# Substitutions in a nanobody directed at a Neisseria type VI secretion protein

Target, a Neisseria type VI secretion protein or one domain of it: MEINRLKNKFYLSVFIILLSNSISSYAKSNEIIKNRQLLKNYGIAHCIAKFGEGEWLKKDLGNAKSLYFQAGSYHGDALKHIDRYFGKEMANSKEADSENNPLIFHKCLTIYNSPKYQKFINGLVK

Starting binder, a 121-residue nanobody (VHH): QVQLVESGGGSVQAGGSLRLSCAASGVTLEEWSMGWFRQAPGKQREFVAAIKRTGGITYYADSVKGRFTITRDNAKNTMYLQMDSLKPEDTAVYYCNAVLSPWIPRLKLYWGQGTQVTVSS

Structure prediction before any mutation:
Amino acid sequence: MEINRLKNKFYLSVFIILLSNSISSYAKSNEIIKNRQLLKNYGIAHCIAKFGEGEWLKKDLGNAKSLYFQAGSYHGDALKHIDRYFGKEMANSKEADSENNPLIFHKCLTIYNSPKYQKFINGLVK
Amino acid sequence: QVQLVESGGGSVQAGGSLRLSCAASGVTLEEWSMGWFRQAPGKQREFVAAIKRTGGITYYADSVKGRFTITRDNAKNTMYLQMDSLKPEDTAVYYCNAVLSPWIPRLKLYWGQGTQVTVSS
């Protein structure tokens, strides 16, 4: 009877320790994923605001960029890397419609959805 | 309970200066990122300046860069906006905010009540 109570206390203590470690690992992994998504979303808002037109939209996207920046904990240098990345990718994009409209939203969204962009984001936020 | 209380608004001539304060409770500047937005009557609320919870890194709207300075005092749990070289187009209600992302893509966002800034020509 007393031996069984000691075993139960031991198993409960080990369970609490293991649960605490799992909670800590989950919280850290979730923080990384969250910061990657915030920086990734900063990037498409930046792309559309920089290369698109329309004062209302630029202001709205500027507000979104600010909120994604505020909420994130990624390094400040990441924003310069984002600007450079989209500058290069947009300069290399040749898509236009049959009337030579530049399709800015489509180009920005194509870059945003690319595996190359996700790998770039993952490298900036570890 | 989260509260953000702005102060320091008022009227000033063009070229003048004002210093806004945002006293926070229920959030901490070490855990939450803070910022300033403004809204003129009949216009969309627009971003002005922000300061990141980590590292104290700052970010400014192009229209205020070089004229406005955001700072914080963690001991007082208070954020400041020093506004220099004020222009009539800076006339607005100024709001402070606090932002945290608990999970993607959710943003937790609190606003203050606002403080009026009026810049006359």

The target site is mostly helical. It includes a stretch from I33 to Y42, a longer one from E55 to A71, the G72–H75 loop, and G76 and L79 beyond it. Residues are numbered sequentially along each chain, not by an antibody convention.

In the starting complex, the nanobody's framework meets target W56, K59, N63, S66 and L67. CDR2 gathers around target F69, CDR1 and CDR3 both hydrogen-bond to target Q70, and CDR3 also reaches target K34, Q37 and Y68.

All structures and binding effects described here are computed, and none has been checked by experiment. Each candidate is made from, and compared with, the incumbent, meaning the best design up to that point.

## Candidate 1: G35P

G35P, in CDR1, ranks lower than the starting design. The glycine only grazes target Q70, and the variant cannot be placed reliably on the target. Proline restricts the backbone and removes an amide hydrogen, so it may distort the segment where binder S33 and M34 hydrogen-bond to Q70.

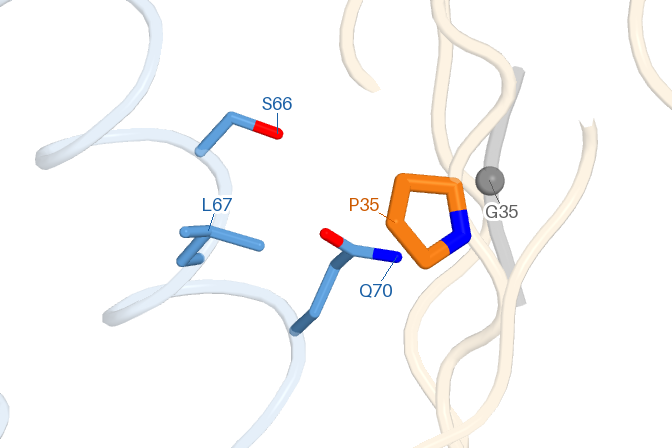
G35P laid onto the earlier design's pose near target S66, L67 and Q70, with the old side chain gray, the new one orange and target residues blue. Throughout, dashed lines are the polar contacts of just the one model drawn; a bond that most other predictions lack is treated as absent in the text.

## Candidate 2: G35P/L100P

Pairing G35P with L100P in CDR3 scores below the incumbent. Binder L100 has no consistent contact to lose, and the variant's placement is again uncertain. Since G35P ranks lower by itself, the effect of the second proline is unclear.

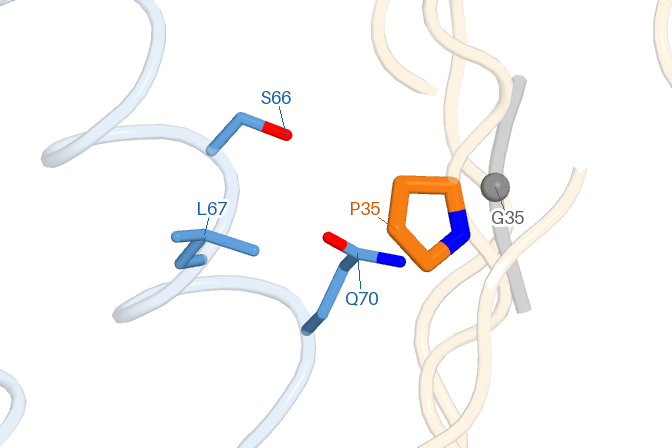
G35P from this pair, overlaid on the earlier pose with target S66, L67 and Q70.

## Candidate 3: S33D/I104E

S33D/I104E is predicted to diminish binding. In the incumbent, CDR1 residue S33 hydrogen-bonds to the backbone of target Q70, while CDR3 residue I104 rests against target K34 and Q37. No dependable pose emerges for the variant. Aspartate lacks serine's hydroxyl donor and glutamate replaces a nonpolar surface with a charge, so either could be responsible.

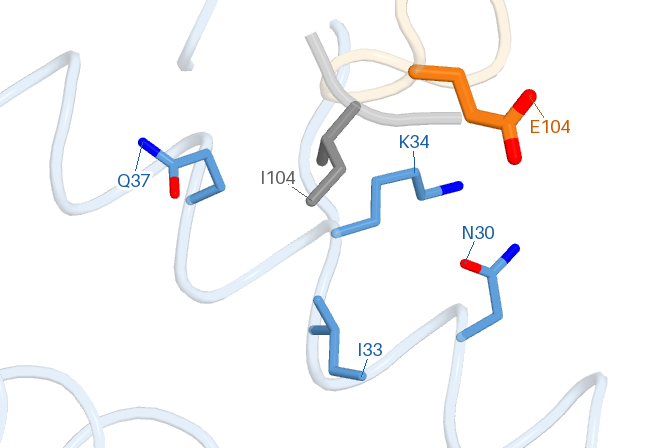
I104E overlaid on the earlier pose, with target N30, I33, K34 and Q37.

## Candidate 4: Y59F/L100N

Y59F/L100N scores about level with the incumbent, which is retained. Binder Y59, in CDR2, hydrogen-bonds to target Y42 and lies against F69, whereas binder L100 makes no regular contact. Phenylalanine keeps the ring without the hydroxyl, hinting that the hydrogen bond is dispensable. That reading is tentative, because the substitutions come together and the variant's pose is unresolved.

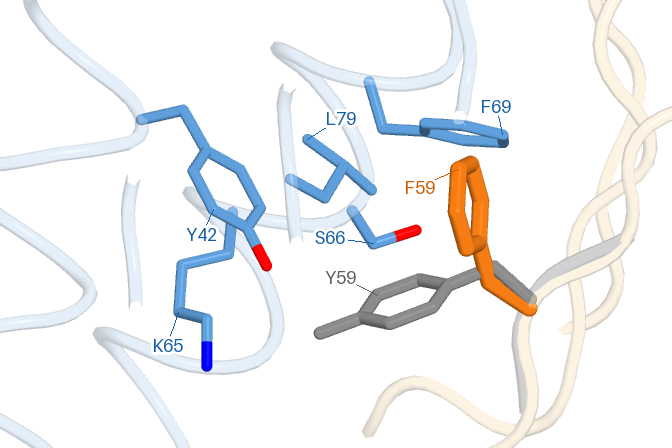
Y59F overlaid on the earlier pose, among target Y42, K65, S66, F69 and L79.

## Candidate 5: L29S

L29S leaves the ranking essentially unchanged and is not adopted. This CDR1 leucine has no persistent contact with the target, which fits the neutral result, although the variant's position on the target is also uncertain.

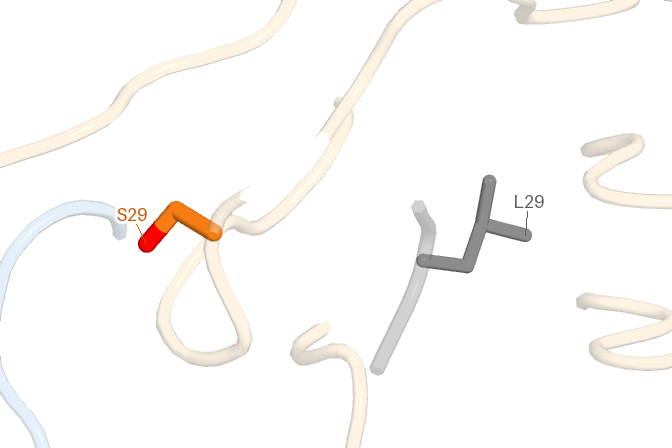
L29S overlaid on the earlier pose, with no target residue near enough to draw.

## Candidate 6: I57S

I57S, in CDR2, scores above the starting design and becomes the incumbent. The isoleucine leans on target F69, while the serine instead hydrogen-bonds to the backbone of target G76. A small polar side chain plausibly suits this spot because glycine leaves its backbone accessible.

Elsewhere, binder W103 gains contact with target E31, binder M34 loses its hydrogen bond to Q70, and binder I104 leaves K34 and Q37. The gain therefore comes amid a wider rearrangement and may not be due to the new bond alone.

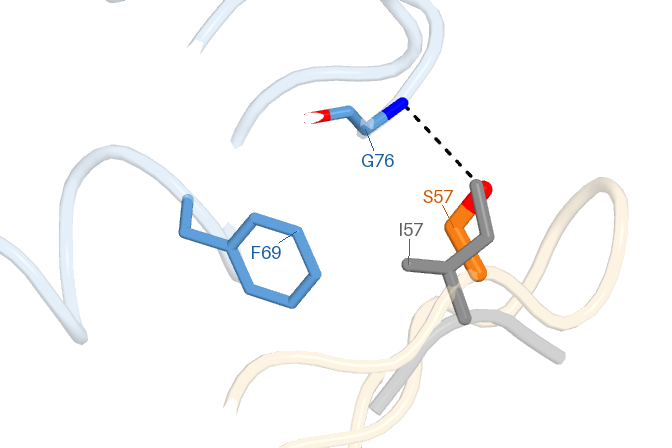
I57S with target F69 and G76.

## Candidate 7: I51V

With I51V, the modelled interaction gets weaker. The CDR2 isoleucine has only a marginal contact with target F69, and valine has no steady one, yet the pose shifts. Binder F47 loses its backbone hydrogen bond to target N63, binder F37 moves from N63 to S66, and binder E46 parts from target K59. Binder Y59 picks up target G76. Position 51 may support the nanobody's binding surface from within, so that even one lost methyl group matters.

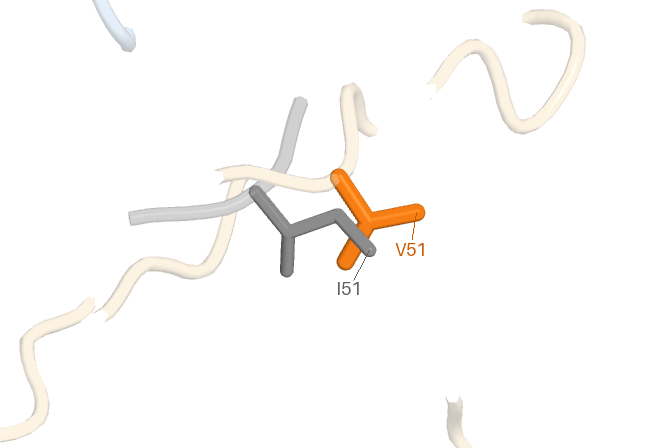
I51V, with no target residue close enough to be shown.

## Candidate 8: K52R

K52R, also in CDR2, is superior by the score and is carried forward with I57S. Lysine already hydrogen-bonds to the backbone of target F69 and G72. Arginine keeps those bonds, adds one to the backbone of Y74, and lies along F69, G72 and S73. Its broad guanidinium group can donate in several directions, which likely suits the carbonyls exposed where the helix turns into a loop.

Binder M34 and S101 also regain backbone hydrogen bonds to target Q70 and K34, respectively. The contacts of binder A50 with F69 and of W103 with target E31 lapse.

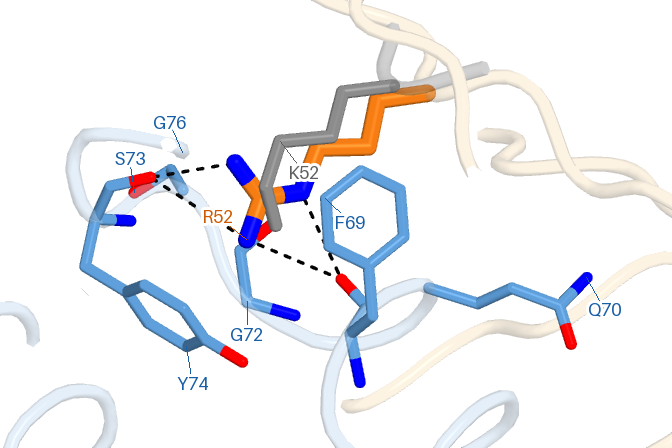
K52R beside target F69, Q70, G72, S73, Y74 and G76.

## Candidate 9: I104F/P105L

The CDR3 pair I104F/P105L is predicted to boost binding, and both substitutions enter the incumbent. Binder I104 by now touches target Q37 and L38, while P105 has no stable partner. In the variant, F104 spreads across target I33, K34 and Q37, and L105 covers Q37 and L38. At the framework end, binder Q44 gains a hydrogen bond to the backbone of target W56.

The larger nonpolar side chains appear to cover more of this helix face, including the aliphatic parts of its lysine and glutamine. Removing proline may also let the loop settle differently. Neither substitution is tested alone, so the gain belongs to the pair.

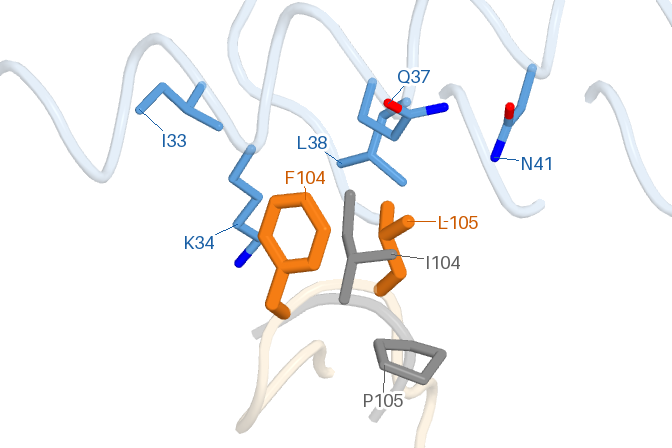
I104F/P105L against target I33, K34, Q37, L38 and N41.

## Candidate 10: Y59G

Y59G ranks far lower than the incumbent. The binder's tyrosine now lies against target S66, F69 and L79, and glycine retains only a trace of contact with F69. Binder Q44 and E46 also lose contact with target K59, and the bond from Q44 to W56 disappears. Set beside the neutral candidate containing Y59F, this suggests that the aromatic ring matters more than its hydroxyl.

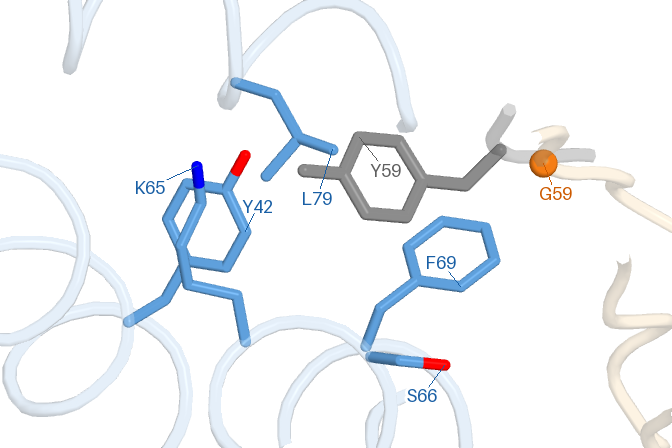
Y59G with target Y42, K65, S66, F69 and L79.

## Candidate 11: T58L

T58L is inferior by the score. Threonine and leucine at this CDR2 position both just brush target F69, so the contacts do not explain the decline.

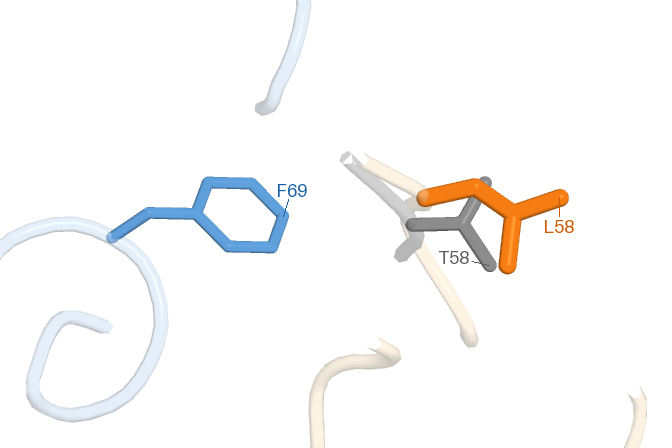
T58L next to target F69.

## Candidate 12: S101G

S101G, in CDR3, makes the modelled interaction much weaker. The backbone hydrogen bond to target K34 survives, but the serine's packing against that residue is gone. Binder F104 loses target I33 and K34, and binder Q44 loses target K59, while binder W103 gains target N30. Glycine's flexibility may unsettle the loop that presents F104, which would account for so large an effect from so small a side chain.

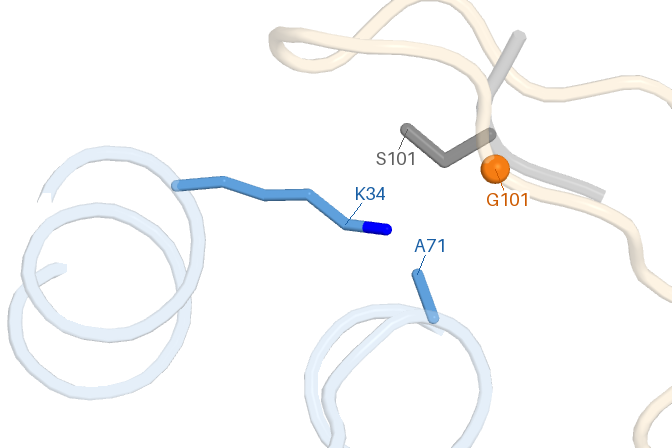
S101G with target K34 and A71.

## Candidate 13: M34Q/L105D

M34Q/L105D scores below the incumbent. In CDR1, glutamine preserves methionine's backbone hydrogen bond to target Q70. In CDR3, aspartate gives up leucine's contacts with target Q37 and L38. Binder F104 trades target I33 for L38, and binder R53 comes close to the like-charged target K34.

A carboxylate is a poor partner for L38, making L105D a plausible cause. However, M34Q could also disturb the nanobody's interior, and the two effects cannot be separated.

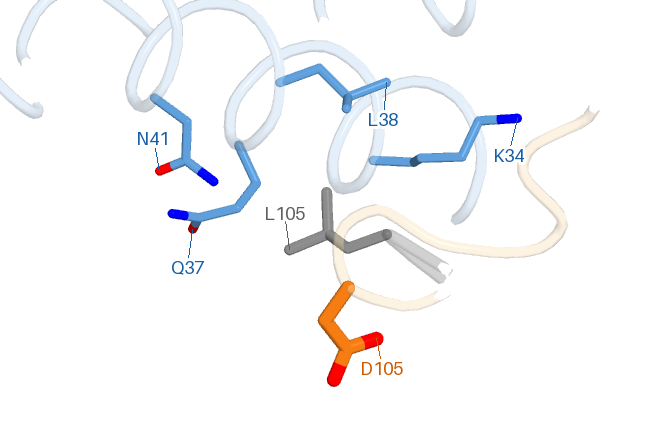
L105D near target K34, Q37, L38 and N41.

## Candidate 14: A50E

A50E is predicted to diminish binding sharply. Like alanine, glutamate at this CDR2 position touches target F69 and Q70, but the surroundings change. The hydrogen bonds from binder M34 to Q70 and from binder Q44 to W56 are lost, binder F37 moves from target N63 to Q70, and binder R53 approaches target K34, another positive charge. A long acidic side chain probably crowds this central spot, where it finds no salt bridge.

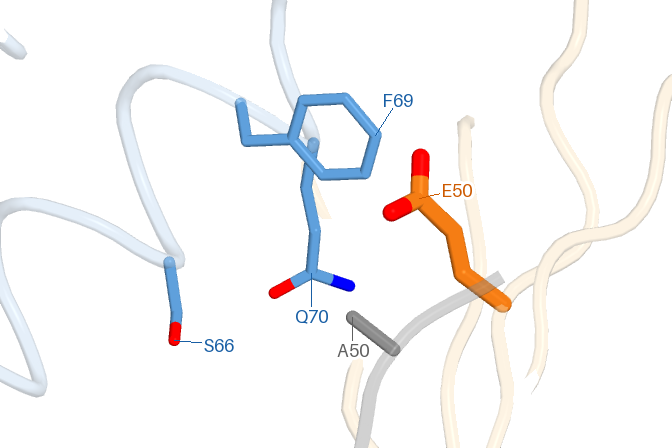
A50E with target S66, F69 and Q70.

## Candidate 15: S57N/Y59K

The CDR2 pair S57N/Y59K scores far below the incumbent. Binder S57 is by this stage only in light contact with target F69 and G76, as is the asparagine. Lysine at binder position 59 touches target Y42 and F69 but gives up tyrosine's contacts with S66 and L79. Binder F104 also loses target K34. Loss of the ring would agree with the Y59G result, though a contribution from S57N cannot be excluded.

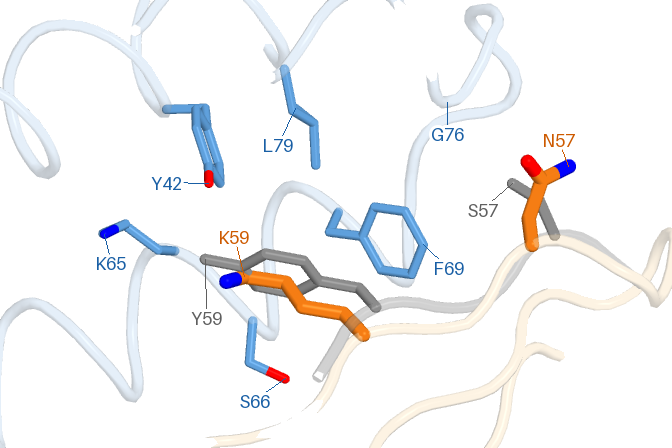
S57N/Y59K among target Y42, K65, S66, F69, G76 and L79.

## Candidate 16: T54S

T54S ranks about the same as the incumbent and is not kept. The CDR2 threonine skims target S73, and serine makes no lasting contact. That peripheral touch seems to contribute little.

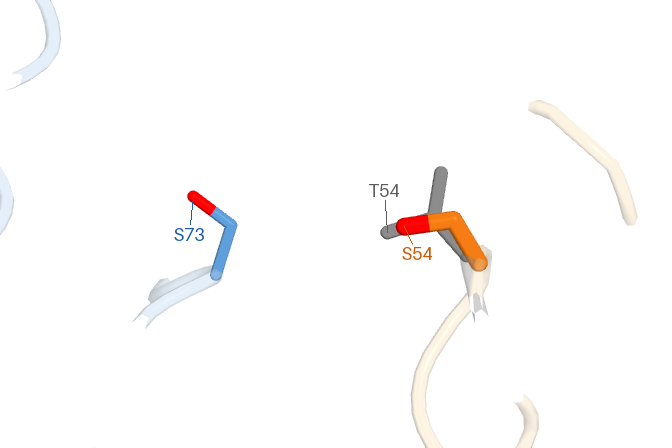
T54S near target S73.

## Candidate 17: L107F

L107F, in CDR3, ranks higher and replaces the incumbent. At this stage the leucine contacts only target L67, whereas phenylalanine reaches L38, L67, Y68 and A71. The broader ring appears to fill a hydrophobic patch shared between the two helical stretches.

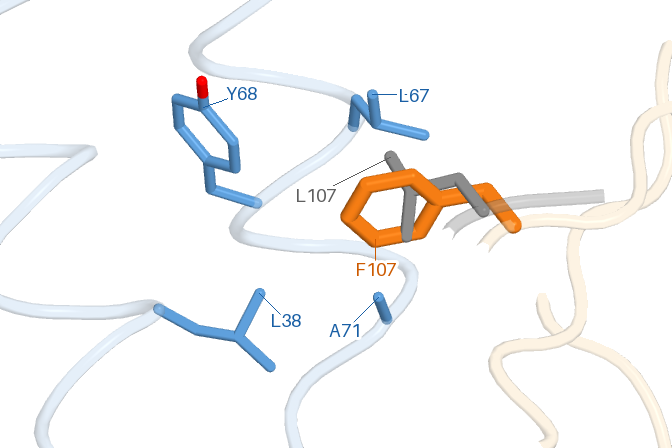
L107F against target L38, L67, Y68 and A71.

## Final design

The best design combines K52R, I57S, I104F, P105L and L107F. It ranks far higher than the start, and its interface is predicted with confidence.

Final sequence: QVQLVESGGGSVQAGGSLRLSCAASGVTLEEWSMGWFRQAPGKQREFVAAIRRTGGSTYYADSVKGRFTITRDNAKNTMYLQMDSLKPEDTAVYYCNAVLSPWFLRFKLYWGQGTQVTVSS

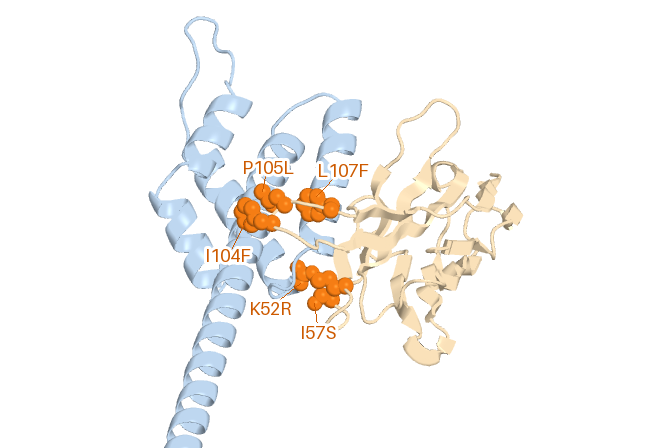
The whole final complex, with the target pale blue, the binder pale orange and the side chains that differ from the start as orange spheres.

## What the target wants from a binder

The modelled interface centers on target F69 and Q70, with binder S33, M34 and N97 hydrogen-bonding to Q70. Framework residues 37 and 44–47 cover target W56, K59, N63 and S66.

In CDR2, the predictions favor arginine at 52 for the backbone of target F69, G72 and Y74, a small residue at 50, and an aromatic ring at 59 against S66, F69 and L79. Serine is preferred to isoleucine at 57, although its bond to G76 does not persist.

In CDR3, they favor large hydrophobic side chains: F104 and L105 together along target I33, K34, Q37 and L38, and F107 among L38, L67, Y68 and A71.

The predictions disfavor proline at binder position 35, glycine at 59 or 101, and glutamate at 50. Pairs that place a charge at 59, 104 or 105 also rank lower. Binder I51 and T58 are best left as they are, despite having little direct contact with the target.